Biochemist: Which surface of the target, P2-like prophage tail protein X from Paraburkholderia, does this antibody Fv cover?

Target: MAKTIRTSDGDVLDELCYAFYGSLAGVVEAVYEANPGLAARTQPFAAGILITLPDLDVQRDEPVQLWT

Starting heavy chain (HC) and light chain (LC): VH: QVQLQQSGPRLVRPSQTLSLTCAISGDSITNTDYAWSWIRQSPSRGLEWLGRTSYDSGWRNDYAVSVKSRITVNPDTSRNQFTLQLNSVTPEDTALYYCAREIDTDVEIYIDYWGQGTLVTVSS VL: QSALTQPASVSGSPGQSITISCTGTSSGGVYLALVTWYQQHPDKAPKVLLYYASERPSGVSSRFSGSKSGNTASLTISGLQAEDQADYHCSSIGGGGFWVFGGGTKLTVL

Co-folded model of the target and the binder:
């Protein structure tokens, strides 16, 4: 299910996308397609912009496991 | 009004499956504004979100990477409840387990109600 | 090794204000605009105090307020009362839509 979030002052789209999807491959483009006019807005975003996050089936980036 | 009532065994042996049940009253498990999740708490790791099930034209499950290979969260619409199954447990799975409701609307996104908690000990 | 860092403990006297921090790591991928604060008394489940960094659900005292600046969110408790003695947890979305919790902060009211 798609969800809508409200931006905070200073938000950057690729950081927001990574937090919600765990990957950027194809995600930013899909979010632009779901939000007409968003690509024309200057980043970082002002507070209060509503962004629809479409329901995507994405492959998450996996961190490299290191011994400590 | 909304209540989450947990049940299940409190002692589980290593390598077995931990199974817990969360019964929902005062709301429907198919309410699309909500997701239904399991969270655990231990002194060494604090609060850990484990996974959720949610309904929107069908069931969707999301699982934390740390347990993804061992966890299943199953909804039961006829009994208005959901279960946690965690396979192949070790003593590191000893924790206080909570079921919870996540609200997820256009304006509210947080965990708004928690069950009473079930302390599960994994011991040989 | 949480992606959200909180001090282990803070203390204050009745009537004072205290602030608890919640800092995201640069590698954590956590979206602090959604930071959520929970209060947990001994032997009780957590209870939400603030969501979206500063919004209060109905029924939560206005003594609890929140802010976010840079990579740090803050919970401020004004007019500190004995009943505020509890554990406090921050949380937010990261790593692909999962909830991530800070390590928790024990507040002692002296």
């Amino acid at each position: 299910m798609a969800k809508t979030i409200r931006t905070s002052d200073g938000d950057v789209l690729d950081e927001l996308c990574y937090a919600f999807y765990g990957s950027l491959a194809g995600v930013v483009e899909a979010v632009y397609e779901a939000n007409p006019g968003l690509a024309a807005r200057t980043q970082p975003f002002a507070a209060g912009i509503l962004i629809t996050l479409p329901d995507l089936d994405v492959q998450r980036d996996e961190p490299v496991q290191l011994w400590t | 009004q909304v209540q989450l009532q947990q049940s299940g065994p409190r002692l589980v042996r290593p390598s077995q499956t931990l199974s817990l049940t969360c019964a929902i009253s005062g709301d429907s498990i198919t309410n699309t504004d909500y997701a239904w999740s399991w969270i655990r708490q231990s002194p060494s790791r604090g609060l850990e979100w484990l996974g959720r099930t949610s309904y929107d034209s069908g069931w969707r499950n999301d699982y934390a990477v740390s347990v993804k290979s061992r966890i299943t969260v199953n909804p039961d619409t006829s009994r208005n409840q959901f279960t946690l199954q965690l396979n192949s447990v070790t003593p590191e799975d000893t924790a206080l387990y909570y079921c919870a409701r996540e609200i997820d609307t256009d304006v509210e996104i947080y965990i708004d109600y928690w069950g009473q908690g079930t302390l599960v000990t994994v011991s040989s | 090794q949480s992606a959200l860092t909180q001090p282990a403990s803070v203390s204050g006297s009745p009537g004072q204000s205290i602030t608890i921090s919640c800092t995201g790591t640069s590698s954590g991928g956590v979206y602090l605009a959604l930071v959520t604060w929970y209060q947990q008394h001994p032997d009780k489940a957590p209870k939400v105090l603030l969501y979206y960094a500063s919004e209060r659900p109905s029924g939560v005292s206005s003594r609890f307020s929140g802010s976010k600046s840079g990579n740090t969110a803050s919970l401020t408790i004004s007019g500190l009362q004995a009943e505020d003695q509890a554990d406090y947890h921050c949380s937010s979305i990261g790593g692909g839509g999962f909830w991530v919790f800070g390590g928790g902060t024990k507040l002692t009211v002296l």

Structural biologist: Mainly the N-terminal strand and the loop and helix that follow. HC Asp104 and LC Glu55 form salt bridges with Lys3 and Arg6 on the strand, while LC CDR1 and CDR3 meet the helix around Ala19 and Phe20. Residues without HC or LC are the target's, and numbering is sequential along each chain. These structures and binding effects, however plausible, are computed rather than measured.

Biochemist: What happens in the first trial, HC Asp56→Trp/Arg60→Tyr/Asp106→Leu?

Structural biologist: Predicted binding is greatly reduced. Originally, HC Asp56 rests against Met1, while HC Arg60 and HC Asp106 graze Asp55 and Thr4, respectively. The variant cannot be placed reliably, so no single mutation can be blamed.

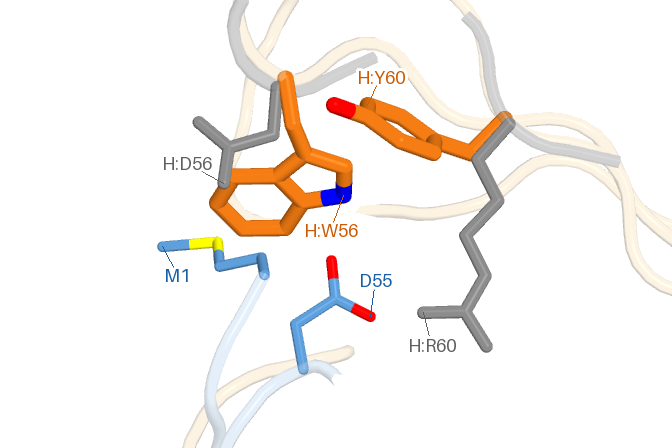
HC Asp56→Trp/Arg60→Tyr overlaid on the earlier pose near Met1 and Asp55, with old side chains gray, new ones orange and target residues blue. The close-ups each come from a single predicted structure, whose polar contacts are dashed; some don't hold up in repeat predictions, and the text doesn't count them.

Biochemist: And LC Ala33→Val, in CDR1?

Structural biologist: Predicted binding is improved, making this the best design so far. Alanine only brushes Ser8 and Asp11, whereas valine sits against Leu16, Ala19 and Phe20, probably burying more of that hydrophobic helix face. The HC Val107 backbone also gains a hydrogen bond to Arg6.

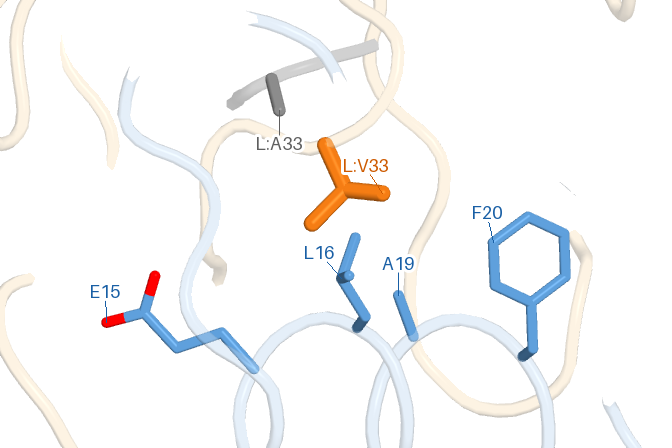
LC Ala33→Val beside Leu16, Ala19 and Phe20, with the old binder overlaid on the new pose.

Biochemist: What about adding LC Tyr31→Trp/Gly96→Lys?

Structural biologist: That scores below the best design so far and is dropped. LC Tyr31 now lies against Glu15 and Tyr18, and tryptophan keeps only Glu15. In CDR3, lysine retains glycine's backbone hydrogen bond with Ala19 and reaches Tyr21. Either mutation could carry the cost.

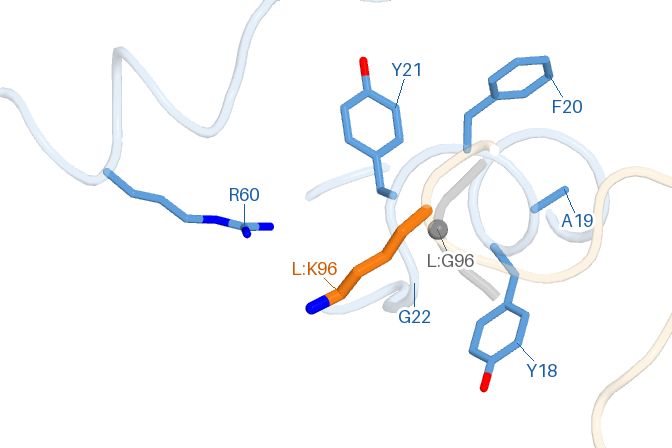
LC Gly96→Lys near Ala19 and Tyr21.

Biochemist: How does LC Leu34→Glu fare?

Structural biologist: Predicted affinity is much lower. This CDR1 leucine leans on Phe20, and with glutamate no dependable pose emerges. Burying a carboxylate against a nonpolar ring is probably costly, and leucine stays.

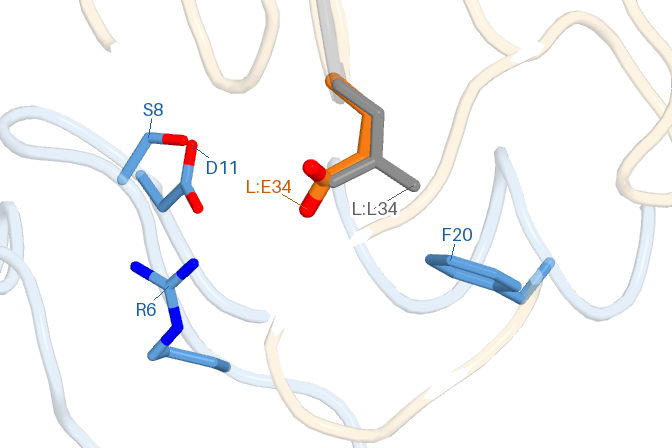
LC Leu34→Glu overlaid on the earlier pose, with Arg6, Asp11 and Phe20.

Biochemist: And HC Asp106→Gly/LC Val33→Ile?

Structural biologist: The pair is predicted to be beneficial, and both carry forward. Isoleucine keeps valine's helix contacts and extends to Glu15. In HC CDR3, glycine gives up aspartate's packing against Thr4 and only skims the strand. Fuller helix coverage may explain the gain, but the mutations aren't separated.

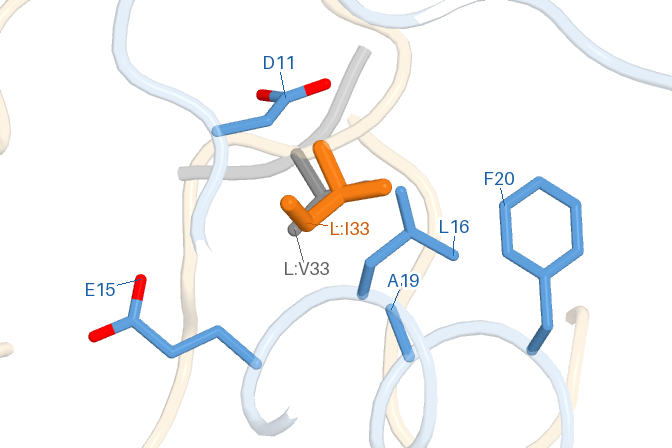
LC Val33→Ile with Glu15, Leu16, Ala19 and Phe20.

Biochemist: What does LC Tyr31→His/Ile33→Val do?

Structural biologist: Predicted binding is essentially unchanged, so the best design so far stands. Histidine loses Tyr18 but hydrogen-bonds to Glu15, while the shorter valine lets go of Glu15 and Phe20. A polar gain might offset lost packing, or both effects might be small.

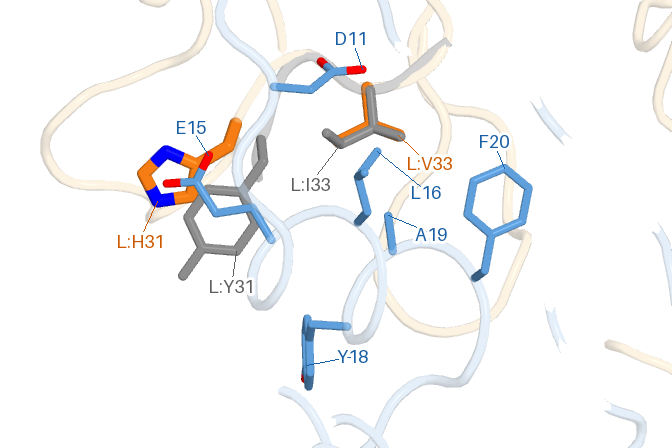
LC Tyr31→His/Ile33→Val near Glu15, Tyr18 and Phe20.

Biochemist: How about LC Tyr51→Phe/Gly96→Asn?

Structural biologist: Predicted affinity is lower, and neither is kept. Either ring at framework position LC 51 merely grazes Arg6. Asparagine preserves the backbone bond with Ala19 but loses the one to Arg60, which also parts from LC Phe98. That suggests a disturbed CDR3, without isolating it.

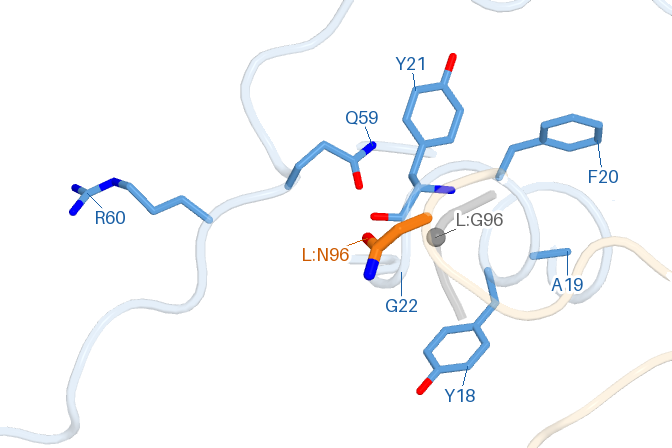
LC Gly96→Asn near Ala19 and Arg60.

Biochemist: And LC Tyr31→Val/Tyr52→Trp/Gly95→Ser?

Structural biologist: It scores far below the best design so far, with no trustworthy pose to explain why. Beforehand, LC Tyr31 contacts Glu15 and Tyr18, and LC Gly95 skims the helix end. LC Tyr52, in CDR2, lies along Arg6 and hydrogen-bonds to its backbone. Tryptophan lacks tyrosine's hydroxyl, which is one possible cause.

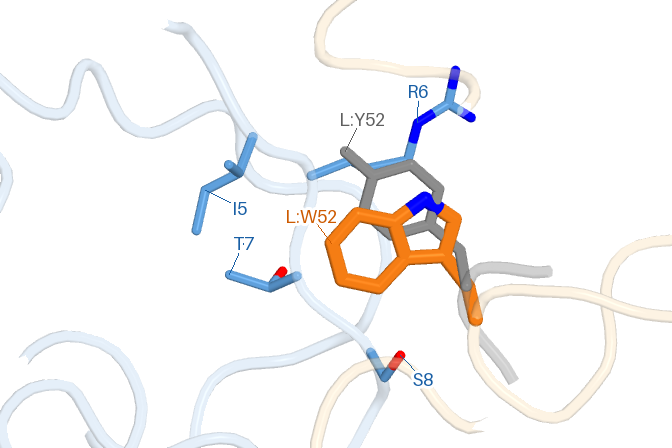
LC Tyr52→Trp with Ile5, Arg6, Thr7 and Ser8.

Biochemist: What comes of LC Ile93→Arg/Gly96→Tyr/Gly97→Pro, all in CDR3?

Structural biologist: Together they are predicted to be strongly deleterious. Arginine loses isoleucine's contact with Phe20. Proline, which has no amide hydrogen, loses glycine's backbone bonds with Ala19 and Phe20. Tyrosine spreads over the helix end and shifts its backbone bond from Ala19 to Tyr18, apparently without compensating.

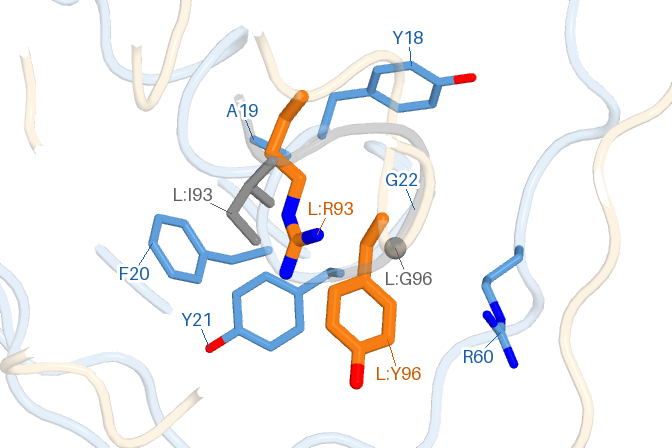
LC Ile93→Arg/Gly96→Tyr near Tyr18, Ala19, Phe20 and Tyr21.

Biochemist: And HC Val107→Tyr/HC Ile109→Val/LC Gly95→Arg?

Structural biologist: Predicted binding is sharply reduced. HC 107 keeps its backbone bond to Arg6, and HC 109 loses only a faint touch on Ile5. The arginine even adds a hydrogen bond to Tyr18 and a salt bridge with Asp61, so the contacts don't explain this result.

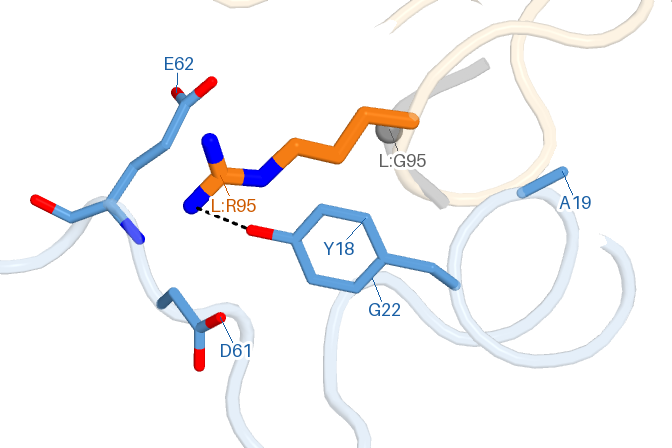
LC Gly95→Arg near Tyr18 and Asp61.

Biochemist: Where does HC Gly106→Thr/LC Tyr31→Arg/LC Gly96→Ile land?

Structural biologist: It scores far below the best design so far. Threonine meets Thr4, and arginine trades Tyr18 for a salt bridge with Glu15. Isoleucine touches Arg60, but glycine's backbone bond to that residue disappears, as does LC Phe98's contact with it. Crowding in LC CDR3 may outweigh the additions.

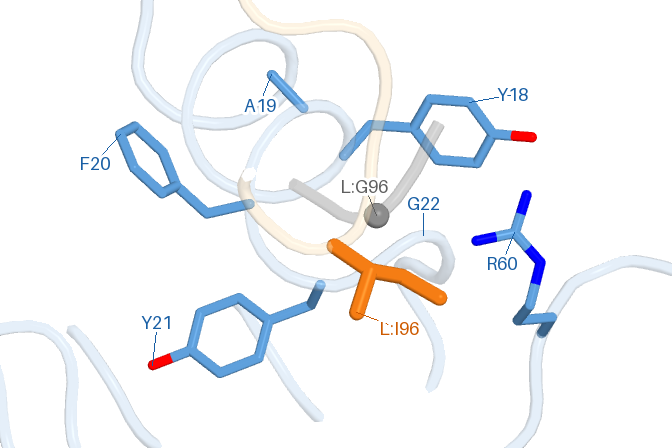
LC Gly96→Ile near Ala19 and Arg60.

Biochemist: What about HC Gly106→Asp/LC Gly94→Val/LC Phe98→Leu?

Structural biologist: Predicted affinity is higher, and all three carry forward. The restored aspartate nestles against Thr4 and hydrogen-bonds to its backbone, while its own backbone bonds to Arg6. LC 94 only brushes Ala19 before and after, and leucine largely withdraws from Arg60. The strand bonds are a plausible cause, though an earlier gain included removing this same aspartate.

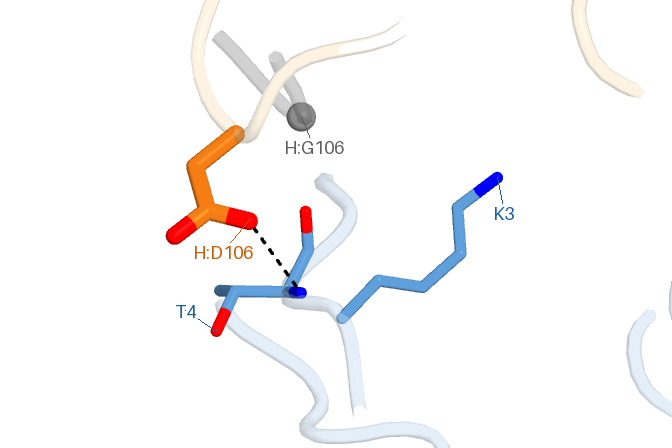
HC Gly106→Asp beside Lys3 and Thr4.

Biochemist: And LC Gly96→Ser alone?

Structural biologist: It is predicted to be strongly deleterious. Glycine's backbone bonds with Tyr18, Ala19 and Arg60 give way to bonds with Phe20 and Tyr21, and HC CDR3 rearranges its strand contacts. Even a small side chain seems to change how this loop meets the helix.

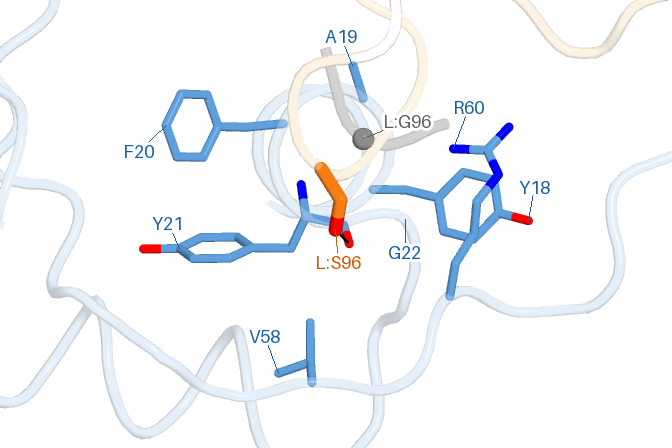
LC Gly96→Ser with Tyr18, Ala19, Phe20, Tyr21 and Arg60.

Biochemist: What does HC Asp106→Glu do?

Structural biologist: Predicted binding is greatly reduced. Glutamate still touches Thr4, but the hydrogen bonds to Thr4 and Arg6 vanish. With charge conserved, the extra methylene probably misplaces the carboxylate, which may cost more than having none, as with glycine.

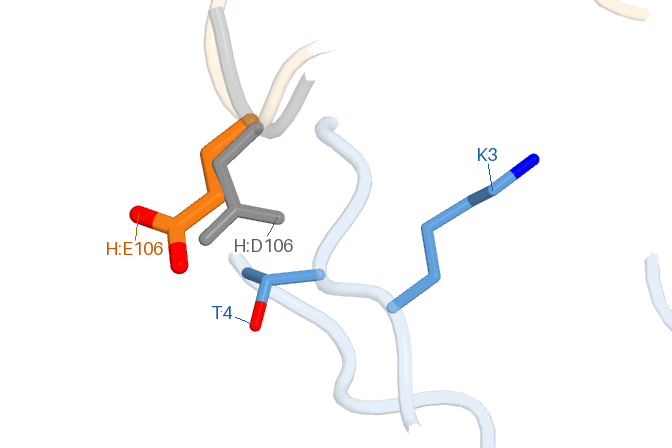
HC Asp106→Glu beside Lys3 and Thr4.

Biochemist: And LC Ile93→Arg by itself?

Structural biologist: Predicted affinity is far lower. Isoleucine covers Ala19 and Phe20, whereas arginine hardly reaches Ala19. HC Ile109 picks up Phe20, but HC Asp106 loses its hold on the strand. A long, charged side chain seems poorly suited to this nonpolar patch.

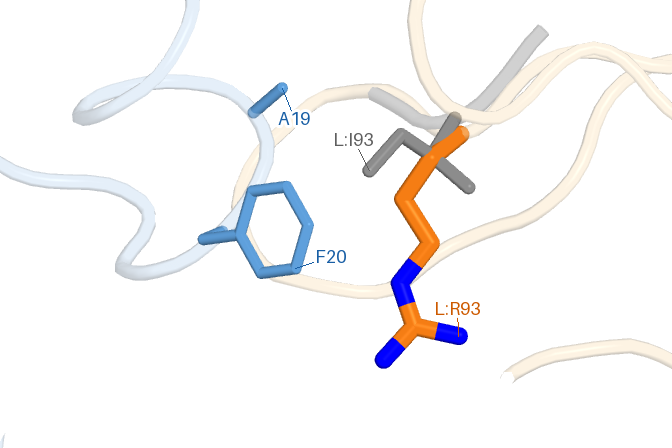
LC Ile93→Arg beside Ala19 and Phe20.

Biochemist: Which design is best overall?

Structural biologist: The one carrying LC Ala33→Ile/Gly94→Val/Phe98→Leu, with HC Asp106 as it began. It scores far above the start, and its interface is predicted with confidence.

Final sequences: VH: QVQLQQSGPRLVRPSQTLSLTCAISGDSITNTDYAWSWIRQSPSRGLEWLGRTSYDSGWRNDYAVSVKSRITVNPDTSRNQFTLQLNSVTPEDTALYYCAREIDTDVEIYIDYWGQGTLVTVSS VL: QSALTQPASVSGSPGQSITISCTGTSSGGVYLILVTWYQQHPDKAPKVLLYYASERPSGVSSRFSGSKSGNTASLTISGLQAEDQADYHCSSIVGGGLWVFGGGTKLTVL

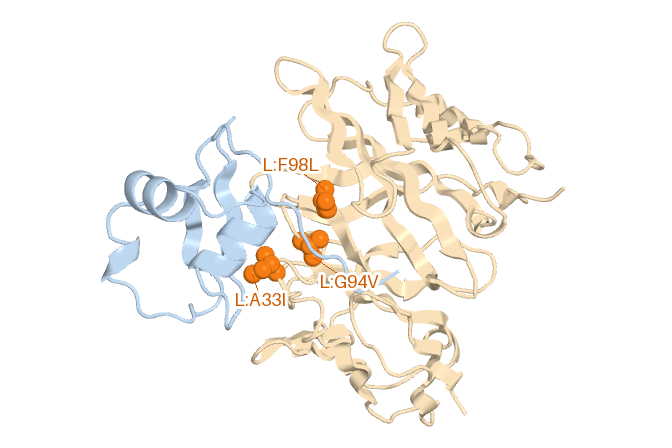
The final complex, target pale blue and binder pale orange, with side chains that differ from the start as orange spheres.

Biochemist: So what does this target want from a binder?

Structural biologist: The predictions favor aliphatic side chains over the helix face at Leu16, Ala19 and Phe20: isoleucine or valine at LC 33, leucine at LC 34 and isoleucine at LC 93. At the helix end they favor backbone hydrogen bonds from glycine at LC 96 and probably LC 97. Every variant replacing LC Gly96 scores lower, although only serine is tried alone.

Along the strand, the modelled interface is more polar. HC Asp106 and LC Tyr52 bond to the target's backbone, while HC Asp104 and LC Glu55, never varied here, pair with Lys3 and Arg6.

The predictions argue against charges facing Phe20, a side chain at LC 96 and lengthening HC Asp106 to glutamate.